# Fitting a minibinder to the strands of a DUF4242 protein

The target was a DUF4242 domain-containing protein from Cyanobacteriota: MVHVVIEATYNPPLNDETMEALEKKITPCLKARNLIWIRSLISRDGRRSVCEYKAADTETVREVYRQIGINVKSAWVAEIVSPD

The starting design was a 69-residue minibinder: GITVEAGNFYDISKPPPVGEFVLIVQKGDEKILIVPRAPADAYGANKLEDILKYPEARELLEKVLKRLQ

The predicted pose of the binder on its target:
Amino acid sequence: MVHVVIEATYNPPLNDETMEALEKKITPCLKARNLIWIRSLISRDGRRSVCEYKAADTETVREVYRQIGINVKSAWVAEIVSPD
Amino acid sequence: GITVEAGNFYDISKPPPVGEFVLIVQKGDEKILIVPRAPADAYGANKLEDILKYPEARELLEKVLKRLQ
């Protein structure tokens, strides 16, 4: 499996209610495709997300987002740089 | 060339959610995600120029840019 980063956009912006609804929709799709959720970063204005998964490839993650109707800006097999 | 996108984000995978900066650096086909810590006083820093005022974000970006030279 590879580490995939996927950028998505939201219009209207996400809020707590729509984020909870989205989580409920996406969770079974992740499980069905054996995706491992690692991290979700949501912009302060709710218009963008940057999420990380362990997946077979980037297309697997794109398929989940397509199935639930999330608009994808980009997806790539990533190197991530963090503190430490 | 190299492009850098930047933003102020929340890491919602941790309870409670934690502020983090996001920098996305791209040179050709190479794309790197940088996730510096966003201090509590940083929630107004939304653009690259504002985020680079924070030393950790600047240092991590400089490290990546040197590697991409």
């Amino acid at each position: 499996m590879v580490h995939v980063v996927i950028e998505a956009t939201y219009n209207p912006p996400l809020n707590d209610e729509t984020m909870e609804a989205l989580e409920k929709k996406i969770t079974p799709c992740l499980k069905a495709r054996n995706l491992i959720w690692i991290r979700s970063l949501i912009s302060r204005d709710g218009r963008r997300s940057v999420c990380e998964y362990k997946a077979a490839d980037t297309e697997t993650v794109r398929e989940v987002y397509r199935q639930i109707g999330i608009n994808v800006k980009s997806a790539w097999v990533a190197e991530i740089v963090s503190p430490d | 060339g190299i492009t850098v996108e930047a933003g102020n984000f929340y890491d919602i995978s941790k309870p409670p959610p934690v502020g983090e900066f996001v920098l996305i650096v791209q040179k050709g086909d190479e794309k790197i995600l940088i996730v510096p810590r966003a201090p509590a006083d940083a929630y107004g820093a939304n653009k690259l120029e504002d985020i680079l005022k924070y030393p950790e974000a600047r240092e991590l970006l400089e490290k990546v840019l040197k590697r991409l030279q």

The site consisted mostly of β-strands. The binder's first strand and adjoining loop made backbone hydrogen bonds with target Ser40, Ile42 and Arg44, while its third strand paired with target Glu79 and Val81. Binder Phe9 and Leu33 covered a largely nonpolar surface that included target Val5, Leu41, Val50 and Ile80, and the binder's second helix lay against target Val81 to Pro83.

All structures and changes in binding were predicted, not measured. Each candidate was made from the best design so far, called the template, and compared with it.

## The paired strands

The binder replacement Leu33Lys sharply decreased predicted affinity. Lysine kept the backbone pairing and the contacts with target Val5, Val50 and Ile80, and added a salt bridge to target Glu52. That ion pair probably could not repay the cost of removing water from a charged group among nonpolar side chains. Leu33 was retained.

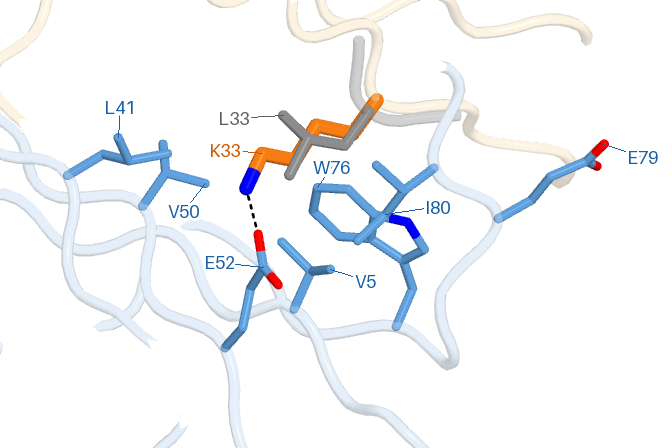
Binder Leu33Lys near target Val5, Val50, Glu52 and Ile80, with the old side chain gray, the new one orange and target residues blue. These views use one predicted model apiece and draw its polar contacts as dashes; the discussion ignores those that don't recur across predictions.

Glu5Gln left predicted affinity about the same. The glutamate had formed salt bridges with target Arg48 and Lys73, but lay close to the like charge of target Glu7. Glutamine made only a hydrogen bond to Lys73, so the lost attraction and relieved repulsion may have cancelled. The template was unchanged.

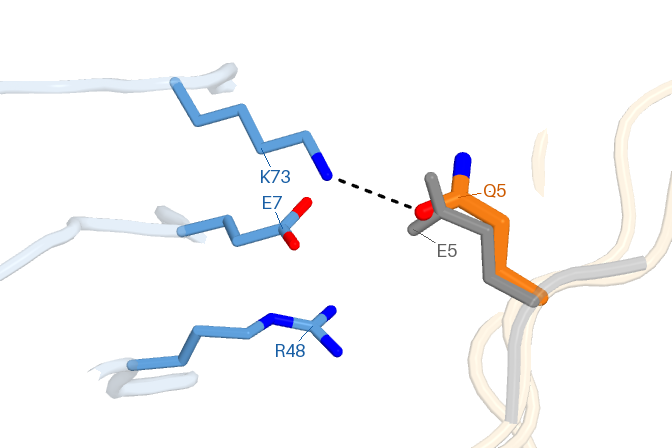
Binder Glu5Gln with target Glu7, Arg48 and Lys73.

A candidate combining Tyr10Leu and Glu30Arg was predicted to bind more tightly and became the template. Leucine gave up the tyrosine's contact with target Arg44 but kept the backbone hydrogen bond to target Ile42. Arg30 formed a salt bridge with target Glu79, whereas Glu30 had lacked a consistent partner. The new charge pair was a plausible source of the gain, although neither replacement was tested alone.

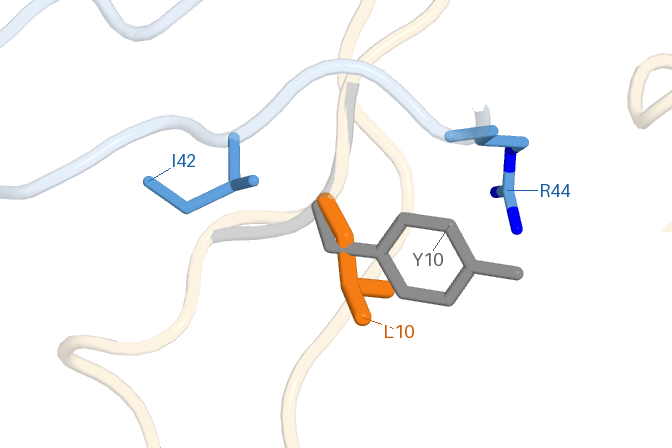
Binder Tyr10Leu beside target Ile42 and Arg44.

Together, Glu20Asp, Lys31Met and Ile32Tyr caused a large decrease in predicted affinity. The shorter Asp20 lost the salt bridge to target Arg39. Met31 still lay against target Trp76, but lacked the lysine's salt bridge to target Glu7 and hydrogen bonds to target Ser74 and Trp76. Tyr32 gained a hydrogen bond to target Glu79 and contact with target Val81, while binder Arg30 lost its salt bridge. The combined loss of polar interactions probably outweighed the additions, and the candidate was discarded.

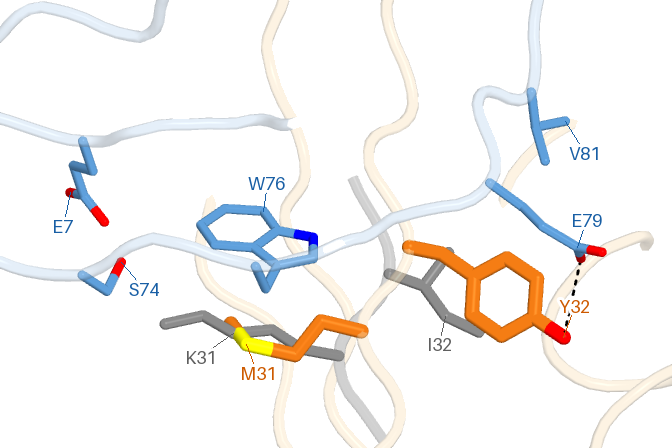
Binder Lys31Met and Ile32Tyr with target Glu7, Ser74, Trp76, Glu79 and Val81.

With Leu10Lys, predicted affinity was essentially unchanged. Lysine restored contact with target Arg44 and preserved the backbone bond to target Ile42. Since tyrosine had also touched Arg44, that side-chain contact appeared to count for little. Leu10 stayed.

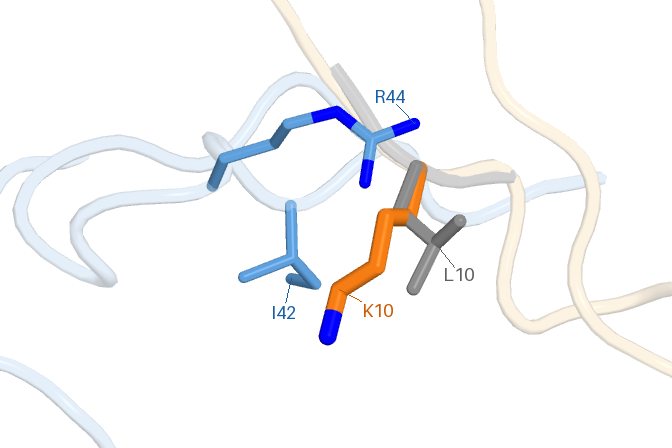
Binder Leu10Lys beside target Ile42 and Arg44.

## The target's C-terminal segment and nonpolar surface

The candidate carrying Pro36Leu and Leu60Trp was predicted to bind more weakly and was set aside. Leu36 made fuller contact with target Pro83 than proline had, and Trp60 met the same target residues as the leucine before it, Val81 to Pro83. Elsewhere, binder Glu20 lost its salt bridge to target Arg39, and binder Ile34 its contact with Val81. Two larger side chains on one short segment may have shifted the fit.

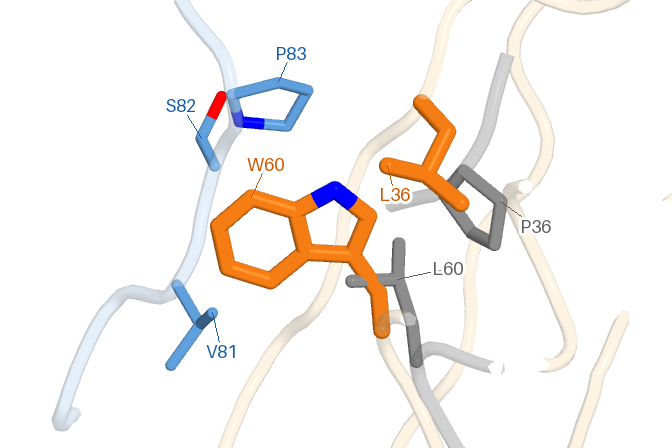
Binder Pro36Leu and Leu60Trp around target Val81, Ser82 and Pro83.

Phe9Tyr with Leu33Gln decreased predicted affinity, and neither was kept. Tyr9 retained the phenylalanine's contacts except that with target Ser49. Gln33 hydrogen-bonded to target Glu52 but no longer covered target Val5 and Val50. The effects could not be separated, but the result agreed with Leu33Lys in suggesting that a polar link to Glu52 was a poor substitute for leucine's nonpolar fit.

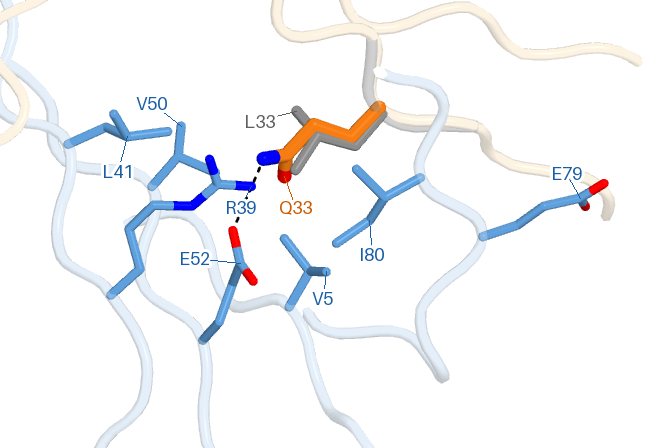
Binder Leu33Gln among target Val5, Val50, Glu52 and Ile80.

## The charged residues and the loop after the first strand

Glu5Tyr and Asn8Asp together lowered predicted affinity, so the template stood. Asp8 kept the backbone bond to target Arg44 and exchanged the asparagine's other hydrogen bond for a salt bridge. Tyr5 rested against target Arg48 but could not form the glutamate's salt bridges. Because Glu5Gln had shed those bridges without a net penalty, their loss alone was an unlikely explanation; the ring's bulk or the aspartate may have contributed.

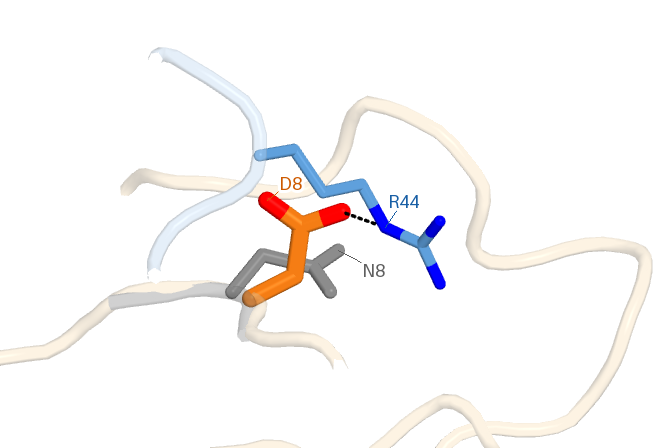
Binder Asn8Asp beside target Arg44.

The pair Arg30Pro and Val64Glu was predicted to bind much more weakly and was rejected, though the binder could not be placed reliably and its new contacts were unknown. In the template, Arg30 had paired with target Glu79, and Val64 had touched target Val81. Proline lacks a backbone amide hydrogen and tends to distort strands, while glutamate would bring charge to a nonpolar contact, so either could have been responsible.

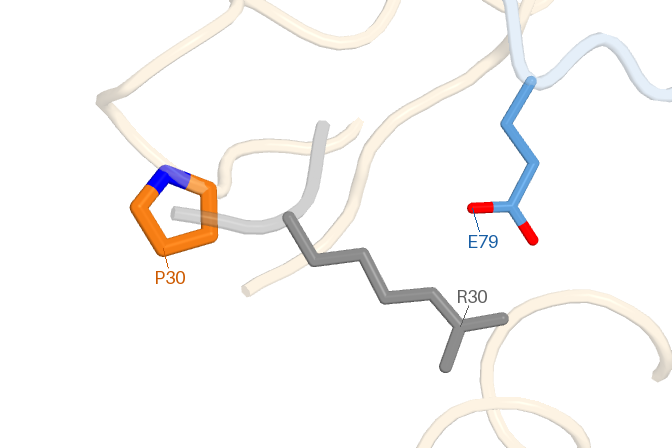
Binder Arg30Pro near target Glu79, with the candidate superimposed on the template's pose.

Ile12Gln decreased predicted affinity. The isoleucine had rested on target Ser40 and Ile42. Glutamine kept the backbone bond to Ser40 and touched target Met19 and Ile42, while binder Glu20 and Val22 lost contact with target Leu41. A polar amide probably suited these hydrophobic neighbors less well than a branched hydrocarbon did, and Ile12 remained.

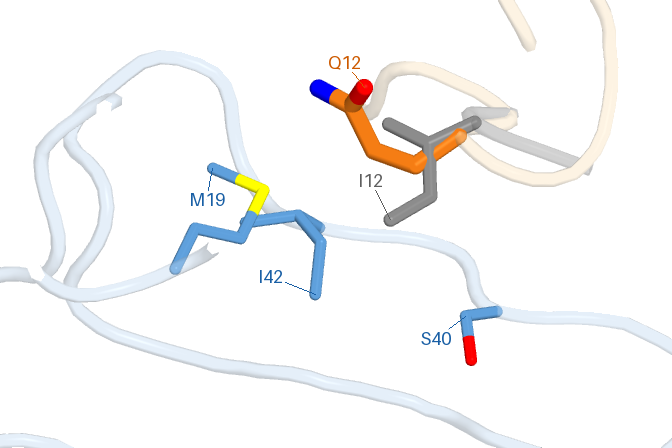
Binder Ile12Gln with target Met19, Ser40 and Ile42.

When Asp11Ser, Gly19Asn and Arg30Glu were combined, predicted affinity fell steeply. The small Ser11 only grazed target Arg39 and Leu41, against which aspartate had lain, and the charge reversal at binder position 30 removed the salt bridge to target Glu79. Asn19 gained a hydrogen bond to target Arg44, but binder Asn8 lost all its contacts with that residue, including the backbone pairing. Any of these losses could have mattered, and none of the replacements was kept.

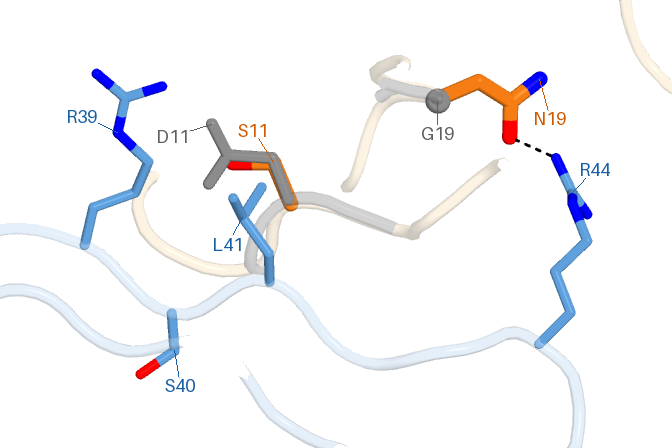
Binder Asp11Ser and Gly19Asn with target Arg39, Ser40, Leu41 and Arg44.

## The rim of the site and the binder's second strand

Pro36Thr increased predicted affinity and entered the template. Threonine settled against target Pro83, which proline had only brushed, although binder Glu20 lost its salt bridge to target Arg39 and, along with binder Val22, its contact with target Leu41. Leucine had also reached Pro83, in a candidate predicted to bind more weakly, so the contact alone might not explain the gain. Threonine's modest size and preference for strands may have helped.

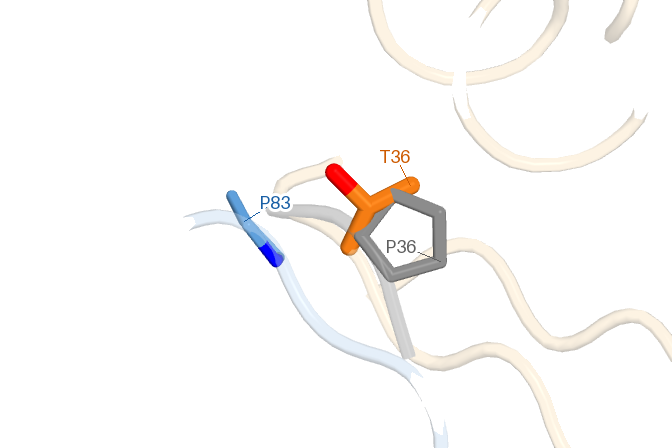
Binder Pro36Thr beside target Pro83.

Tyr43Glu with Asn46His made no appreciable difference to predicted affinity and was not carried forward. Binder position 43 had only glancing contact with target Arg44 before and after, and His46 came just within reach of the same residue. Both loop positions appeared peripheral.

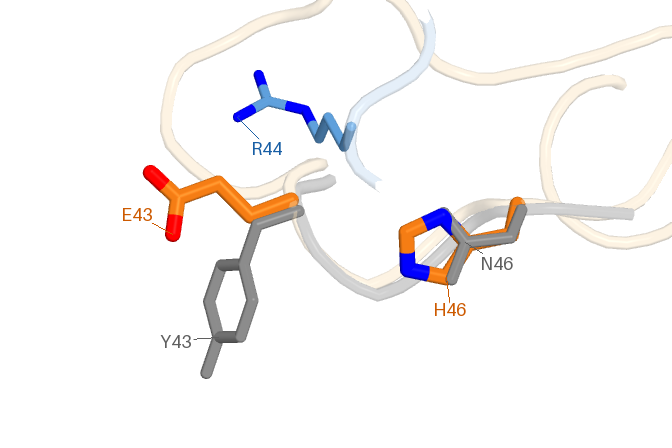
Binder Tyr43Glu and Asn46His near target Arg44.

A candidate with Glu5Arg and Thr36His was predicted to bind more weakly and was dropped. Arg5 formed a salt bridge with target Glu7 but lay near the positive target Lys73, exchanging one repulsion for another. His36 maintained contact with target Pro83. Binder Asn8 lost its backbone bond to target Arg44, and binder Lys31 traded its hydrogen bonds to target Ser74 and Trp76 for a backbone bond to target Glu79, suggesting a less favorable seating of the strands.

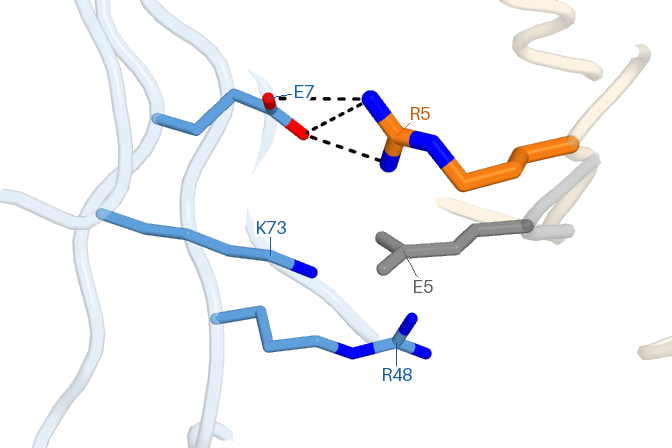
Binder Glu5Arg with target Glu7, Arg48 and Lys73.

Ile24Val and Ile32Thr together greatly decreased predicted affinity, and both isoleucines were retained. Val24 still touched target Trp76, and Thr32 touched target Val81 as well as Glu79, so the direct contacts did not explain the result. The cause may have been indirect: binder Lys31 lost its hydrogen bonds to target Ser74 and Trp76, and binder Thr36 lost contact with target Pro83.

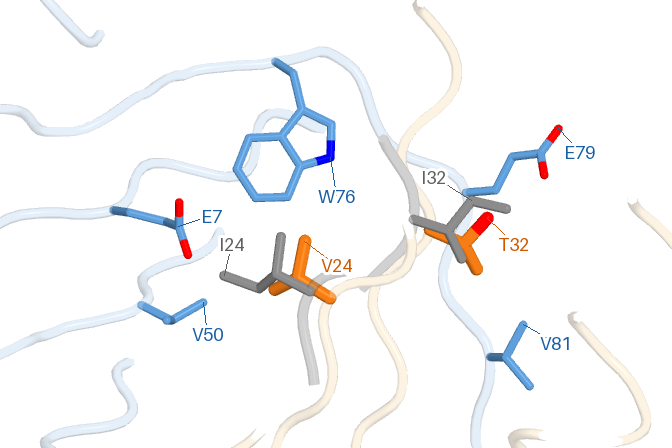
Binder Ile24Val and Ile32Thr with target Trp76, Glu79 and Val81.

With Glu20Met, Leu23Met and Val25Ala, predicted affinity increased, and all three were adopted. Glu20 had already lost its salt bridge in the template, and methionine only skimmed target Arg39 and Leu41. Binder positions 23 and 25 had no persistent target contact before or after. The replacements may have adjusted the binder's own packing, since its Ile12 gained contact with target Met19 and its Ser13 a hydrogen bond to the backbone of target Ser40. No single replacement could be credited.

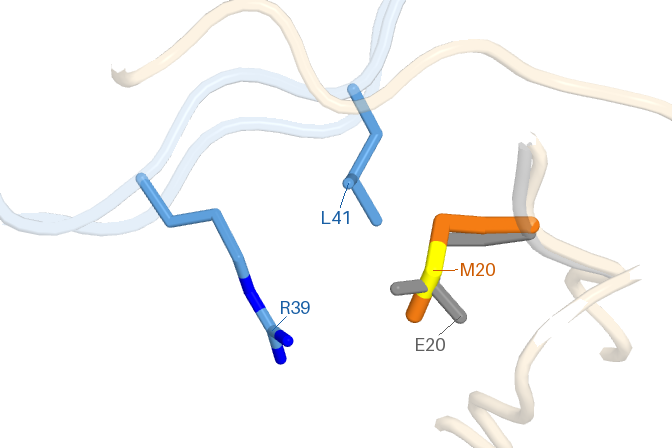
Binder Glu20Met near target Arg39 and Leu41.

## The interface as a whole

The best design carried Tyr10Leu, Glu20Met, Leu23Met, Val25Ala, Glu30Arg and Pro36Thr. Its interface was modelled with confidence, and it was predicted to bind much more tightly than the starting design.

Its sequence was: GITVEAGNFLDISKPPPVGMFVMIAQKGDRKILIVTRAPADAYGANKLEDILKYPEARELLEKVLKRLQ

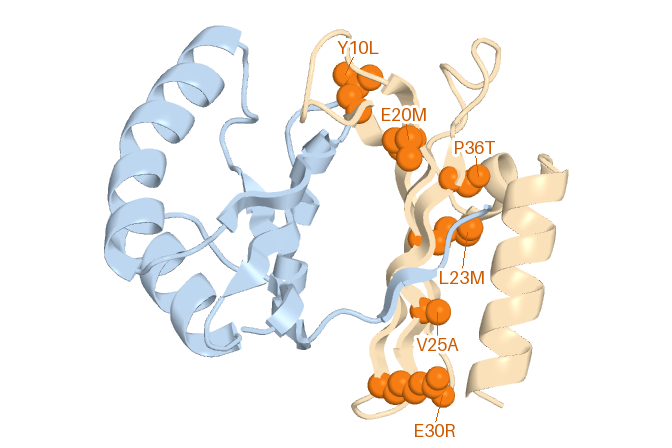
The final complex, with the target pale blue, the binder pale orange and side chains that differ from the start as orange spheres.

The predictions favored a binder that paired its backbone with target Ser40 to Arg44 and Glu79 to Val81, and covered the adjacent nonpolar surface with hydrophobic side chains such as Phe9, Ile12 and Leu33. Single replacements supported this most directly at positions 12 and 33, and favored threonine over proline at position 36, beside target Pro83. Combined replacements suggested, less certainly, keeping binder Arg30 opposite target Glu79, Lys31 near target Ser74 and Trp76, Asn8 against target Arg44, and isoleucine at positions 24 and 32.

Binder positions 10, 43 and 46 tolerated change, and position 5 accepted glutamine. The predictions disfavored polar or charged side chains at the hydrophobic anchors, even when these made a new salt bridge, as well as combinations that added bulk around target Pro83 or put proline at binder position 30.